Changing a minibinder against a Brevibacillus DUF1036 protein

The target is the DUF1036 domain-containing protein from Brevibacillus laterosporus.

Target sequence: MSIVFGNNTSRTVFACFSLFDPNCNGWNKFGWWTFEPGRRRVIKEGDTRGLRFFFYAEDAFGNVWNGDLRTTVPQVSFYMCWQDGCPPPCREIGFRQVDTDNSPVFIFDIGSAH

Starting binder sequence: NLDKELTEKEFQFLLSAAKIFAQSQGDDAQIIYEALKSSKKRTLKSFIDILDELAKKVSNRTMLNFLEYLKKKIRMKFAQ

Predicted starting complex, target first:
Amino acid sequence: MSIVFGNNTSRTVFACFSLFDPNCNGWNKFGWWTFEPGRRRVIKEGDTRGLRFFFYAEDAFGNVWNGDLRTTVPQVSFYMCWQDGCPPPCREIGFRQVDTDNSPVFIFDIGSAH
Amino acid sequence: NLDKELTEKEFQFLLSAAKIFAQSQGDDAQIIYEALKSSKKRTLKSFIDILDELAKKVSNRTMLNFLEYLKKKIRMKFAQ
Repeated sequence: MSIVFGNNTSRTVFACFSLFDPNCNGWNKFGWWTFEPGRRRVIKEGDTRGLRFFFYAEDAFGNVWNGDLRTTVPQVSFYMCWQDGCPPPCREIGFRQVDTDNSPVFIFDIGSAH
Repeated sequence: NLDKELTEKEFQFLLSAAKIFAQSQGDDAQIIYEALKSSKKRTLKSFIDILDELAKKVSNRTMLNFLEYLKKKIRMKFAQ
């Protein structure tokens, strides 16, 4: 069982994620993960049926995949709980919700397929 | 106080941070997780010292930035 995030664009994408995390008694935030064109990576192992996760993604060319859930994150690679203070330098992003299904491997790709 | 010992929950948070970073970066980043997991002392100072020693052994900018992030996180989150 896993959640797989994929970059189906022709450009490198940088992404942050939020998952429910027992270490946080709530939601975490982590990133910045790099996805080369066509790259897929597992962001969560284990039973992911009937769950939700959040993501933010951008490329170097001004394209953004975002949503309405605003939060502040470090500009470097990080892992934190939602309620943690952000060690500078930081920036604001908007997370987008994705709901999983009953598939043993849930695949979510950004961008257009050929 | 850097002589403060981490609770088990605080230690697991630190291990989770290193594990997630290793998932993003591959084999070279695993050394951070292993160094933290194998530490016999669990004071704030001991973990900061481990991160400082690791910083002397790596040249990758992403890893150096993450090591600095972890030191800041330890001071901000766990020091009272």

All structures here, and all verdicts on whether a change helps, harms or preserves binding, are computed rather than measured.

What does F66→L/K72→M do to the binder, whose F66 rests against target S77 while its K72 touches target P87 and hydrogen-bonds to the P88 backbone? Predicted binding is far weaker, and no reliable complex emerges. Methionine cannot donate lysine's hydrogen bond and leucine lacks the flat ring, so either loss could be responsible. The starting design remains the parent sequence, on which further changes are made.

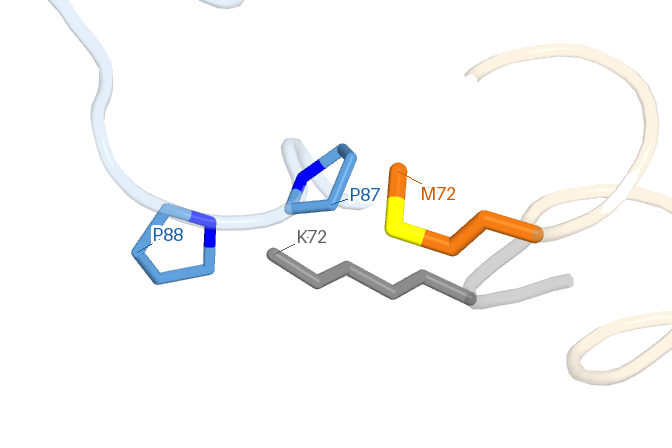
K72→M is shown near target P87 and P88, with the old side chain gray, the new one orange and target residues blue. In every panel, a dashed line is a polar contact in that particular model; the text counts only contacts that most of the models share.

How does F13→E fare, replacing a ring in the binder's first helix that lies against target Y79, M80 and C81? This candidate is a much poorer predicted binder, with no dependable placement on the target. The likely reason is that glutamate must shed water to occupy a largely nonpolar patch that suits phenylalanine.

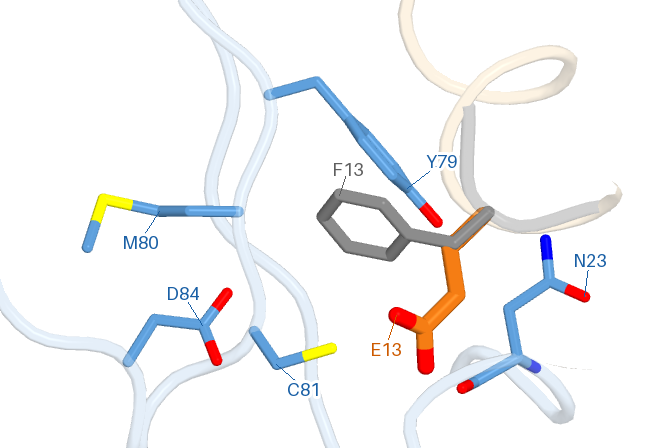
F13→E is laid onto the parent's pose beside target Y79, M80 and C81.

What about K9→R/F66→L, where binder K9 grazes target N23 and N25, and binder F66 meets target S77? The modelled interaction gets far weaker, and its geometry is uncertain. Both candidates carrying F66→L have suffered, which casts suspicion on leucine without isolating it.

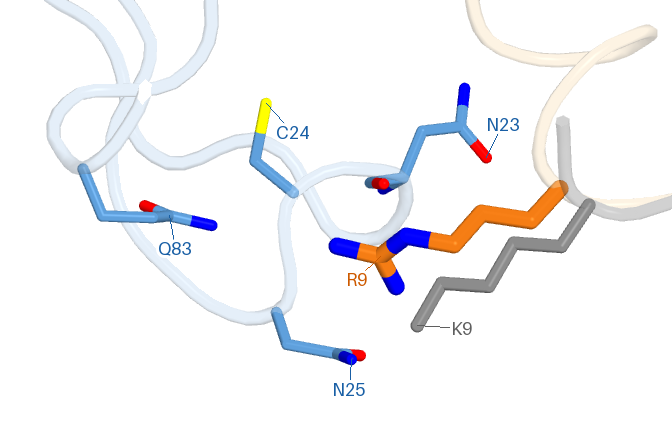
K9→R appears with target N23, C24, N25 and Q83.

Binder Q23 touches target W33 and bonds through its backbone to target R41, while binder K72 meets target P87 and P88, so what follows from Q23→F/K72→E? Predicted binding weakens greatly, leaving no trustworthy arrangement to inspect. Glutamate, like methionine, cannot replace lysine as a hydrogen-bond donor, although the bulky phenylalanine may also contribute.

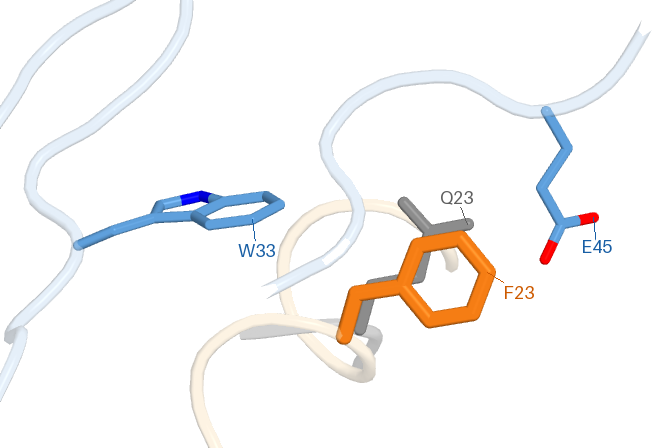
Q23→F is drawn beside target W33 and E45.

Does S38→A matter, at a site in the binder's second helix with no lasting target contact? Predicted binding is essentially unchanged, and the parent sequence stays. Alanine also makes no steady contact, so the serine hydroxyl seems dispensable.

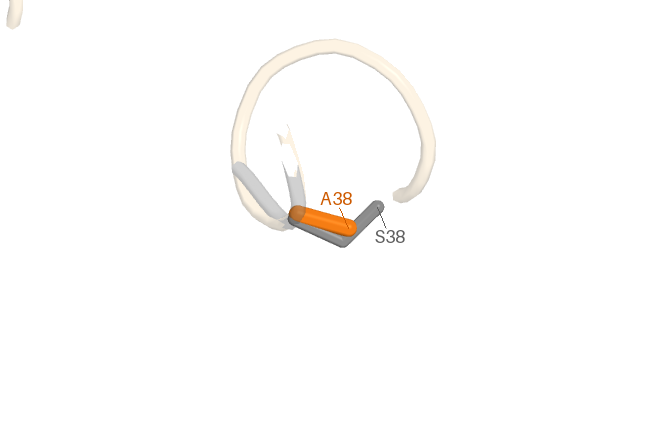
S38→A is shown with no target residue close enough to draw.

What happens with Q25→I/K77→E, when binder Q25 has no steady partner and binder K77, in the fourth helix, forms a salt bridge with target D84? The result is a far poorer predicted binder. The isoleucine only brushes target R41. The glutamate hydrogen-bonds to the target's G85 backbone but sits near the negative D84, and binder K73 and M76 lose their hold on G85. Charge repulsion is a plausible cause.

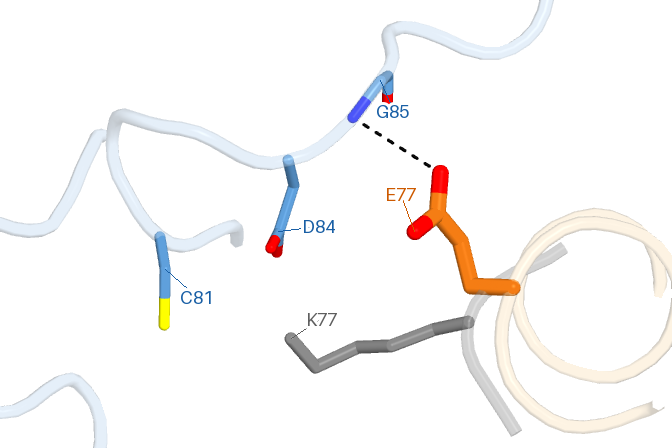
K77→E appears with target C81, D84 and G85.

And E34→D, which shortens an acidic side chain in the binder's second helix that has no regular contact with the target? Predicted binding is stronger, and this candidate becomes the parent sequence. Aspartate makes no steady contact either, so the contacts do not explain the gain.

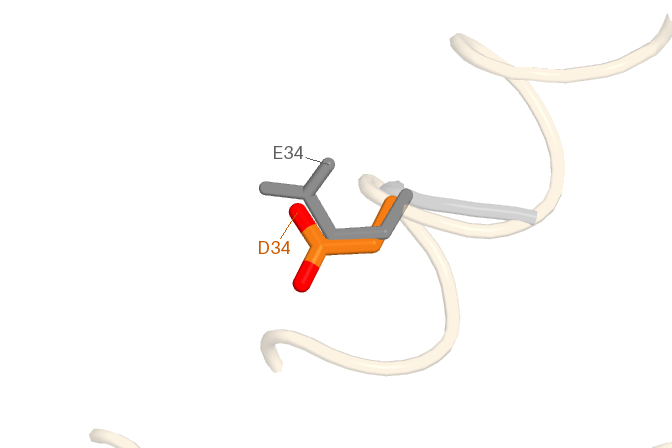
E34→D is shown without target residues, as none lies near enough.

How does I20→R/K73→R compare, given that binder I20 nestles against target F30, W33 and Y79, while binder K73 pairs with target D84, bonds to the G85 backbone and touches P87? The modelled interaction gets much weaker. Binder R20 gains a hydrogen bond to the target's I43 backbone but leaves W33; binder R73 keeps the salt bridge but loses the G85 bond. Placing a charge in the aromatic patch may be costly, though neither change is tested alone.

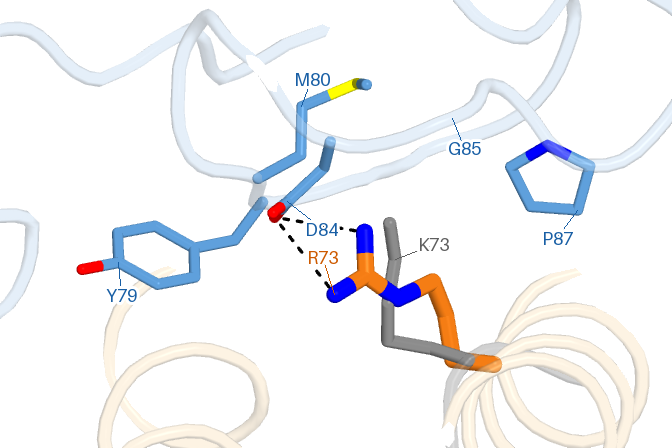
K73→R is drawn among target Y79, M80, D84, G85 and P87.

What does K77→E do by itself, replacing the binder lysine paired with target D84? Predicted binding is far weaker. The glutamate again bonds to the target's G85 backbone near D84, while binder K73 loses target G85 and P87, and binder M76 loses G85. This change alone is enough, probably because it turns attraction into repulsion and unsettles its neighbors.

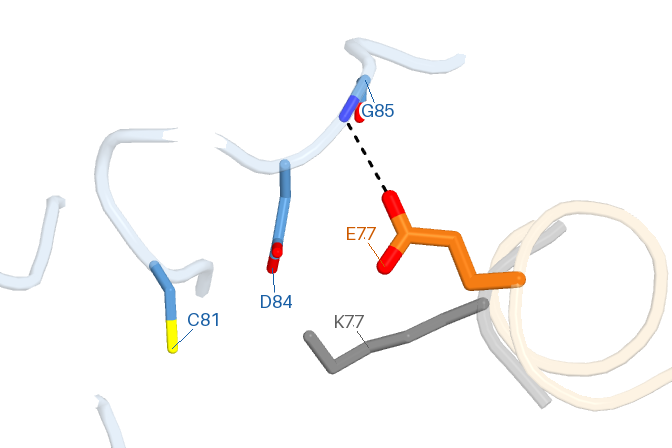
K77→E is shown beside target C81, D84 and G85.

Binder S16 hydrogen-bonds to target N23 and touches Y79, and binder S24 meets target W33 and bonds through its backbone to R41, so what comes of S16→T/S24→M? This is a better predicted binder and the new parent sequence. Both positions keep their contacts, and the methionine also reaches target G31, though binder Q23 leaves target W33. Added nonpolar surface may improve the fit, but the credit cannot be divided.

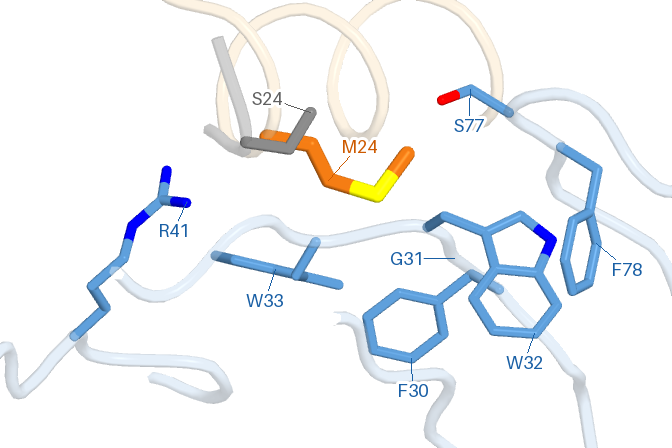
S24→M appears with target residues including G31, W33 and R41.

What is the effect of K73→E/K77→E, at the binder lysines that both form salt bridges with target D84? The modelled interaction becomes far weaker, with no convincing bound arrangement. Acidic side chains facing an aspartate probably repel it, consistent with K77→E alone.

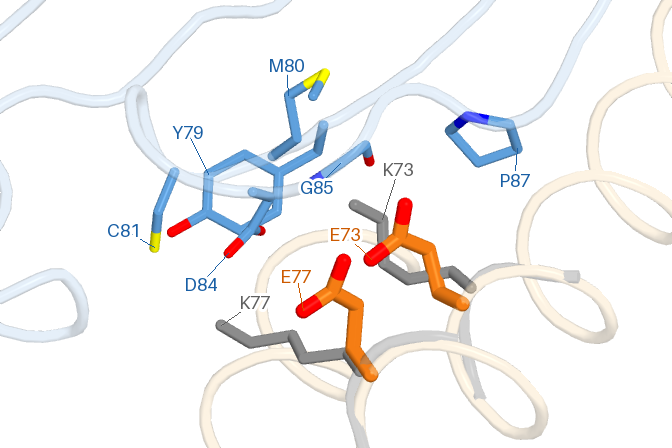
K73→E/K77→E is laid onto the parent's pose near target D84, G85 and P87.

Where does T62→I/K73→H lead, with binder T62 skimming target S77 and binder K73 engaging target D84, G85 and P87? Predicted binding is stronger, and both changes enter the parent sequence. The isoleucine still only skims S77. Histidine lies against D84 and P87 and hydrogen-bonds to D84, while binder Y69 gains contact with target V76. A compact polar ring can apparently stand in for the salt bridge, although the isoleucine may share the credit.

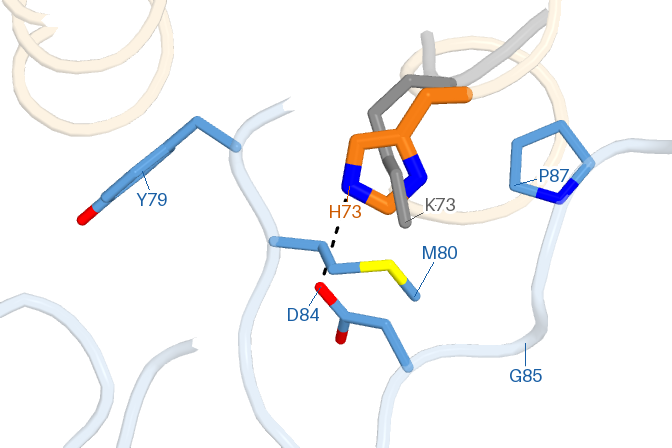
K73→H is drawn with target Y79, M80, D84, G85 and P87.

What about A17→Y/K77→E, where binder A17 sits against target Y79 and binder K77 pairs with target D84? The candidate is a far poorer predicted binder and cannot be placed reliably. K77→E was already damaging alone, so this says little about tyrosine.

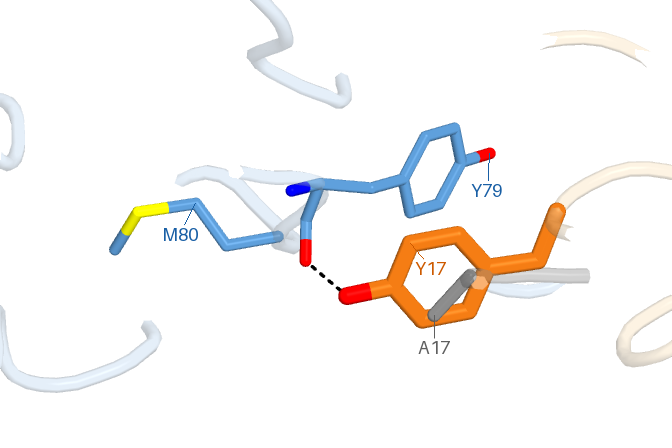
A17→Y appears beside target Y79 and M80.

How does A17→L fare alone, enlarging the binder side chain that touches target Y79? Predicted binding is much weaker, and the position of the binder is uncertain. Alanine probably fits a tight space where a larger group would push the helix away.

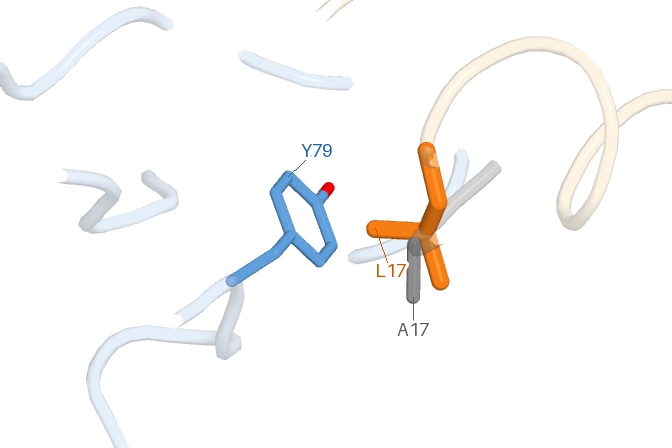
A17→L is shown next to target Y79.

What follows from A17→L/Y69→G, with binder A17 against target Y79, and binder Y69 spanning target P74, V76, F78 and P87 while hydrogen-bonding to the Y79 backbone? The modelled interaction gets far weaker, yielding no credible complex. Glycine removes the ring and tends to loosen helices, but A17→L could account for the result by itself.

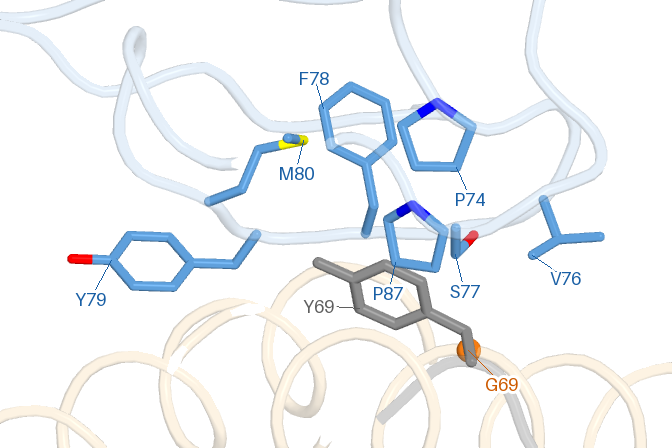
Y69→G is laid onto the parent's pose among target P74, V76, F78, Y79 and P87.

Binder N65 touches target V76, and binder M76 lies along the target loop at G85, C86 and P87, so what does N65→Y/M76→I do? It makes a much poorer predicted binder. The tyrosine finds no steady partner and the isoleucine keeps only P87. Binder K9, Y69 and H73 also lose target N25, P74 and P87, respectively. A shorter, branched side chain may follow the loop less well, though either change could shift the helix.

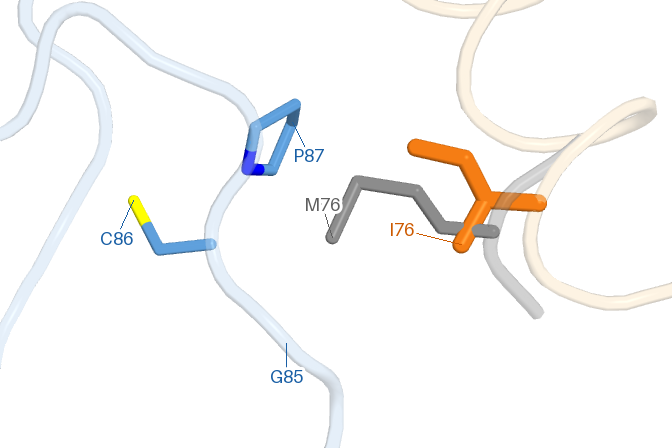
M76→I is drawn against target G85, C86 and P87.

And Q25→F/K77→L, where binder Q25 now grazes target W32 and S77, and binder K77 pairs with target D84? Predicted binding is far weaker. Phenylalanine settles against S77, but leucine makes no lasting contact, and binder K9 loses its hydrogen bond to target N25. Losing the salt bridge may be costly even without repulsion, although the phenylalanine cannot be ruled out.

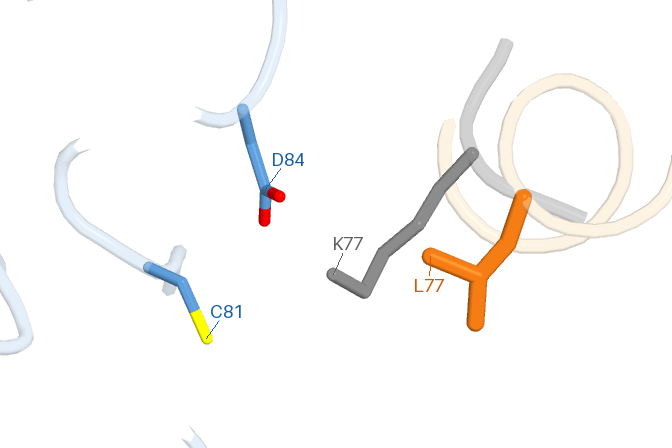
K77→L appears with target C81 and D84.

The best design overall carries S16→T/S24→M/E34→D/T62→I/K73→H. It is a far better predicted binder than the start, with a confidently modelled interface.

Final binder sequence: NLDKELTEKEFQFLLTAAKIFAQMQGDDAQIIYDALKSSKKRTLKSFIDILDELAKKVSNRIMLNFLEYLKKHIRMKFAQ

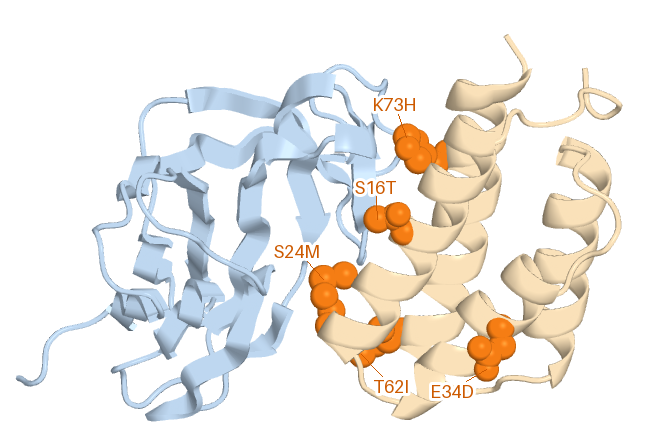
The whole final complex shows the target in pale blue, the binder in pale orange and the changed side chains as orange spheres.

What, then, does this target want? On the binder's first helix, the predictions favor nonpolar side chains around target Y79: aromatic F13, small A17 and branched I20. Binder T16 and M24 are favored as a pair, reaching target N23 and W33. On the fourth helix, they favor positive K77 facing target D84, with the hydrogen-bonding H73 nearby, introduced together with I62. Binder Y69, K72 and M76 cover the target loop around P87, and binder N65 and F66 meet target V76 and S77, though these positions were changed only in pairs. Binder D34 is favored for reasons the contacts do not reveal.

The predictions argue most clearly against negative charge at binder positions 13 and 77 and bulk at 17, and more tentatively against giving up the ring at 66 or the lysine at 72.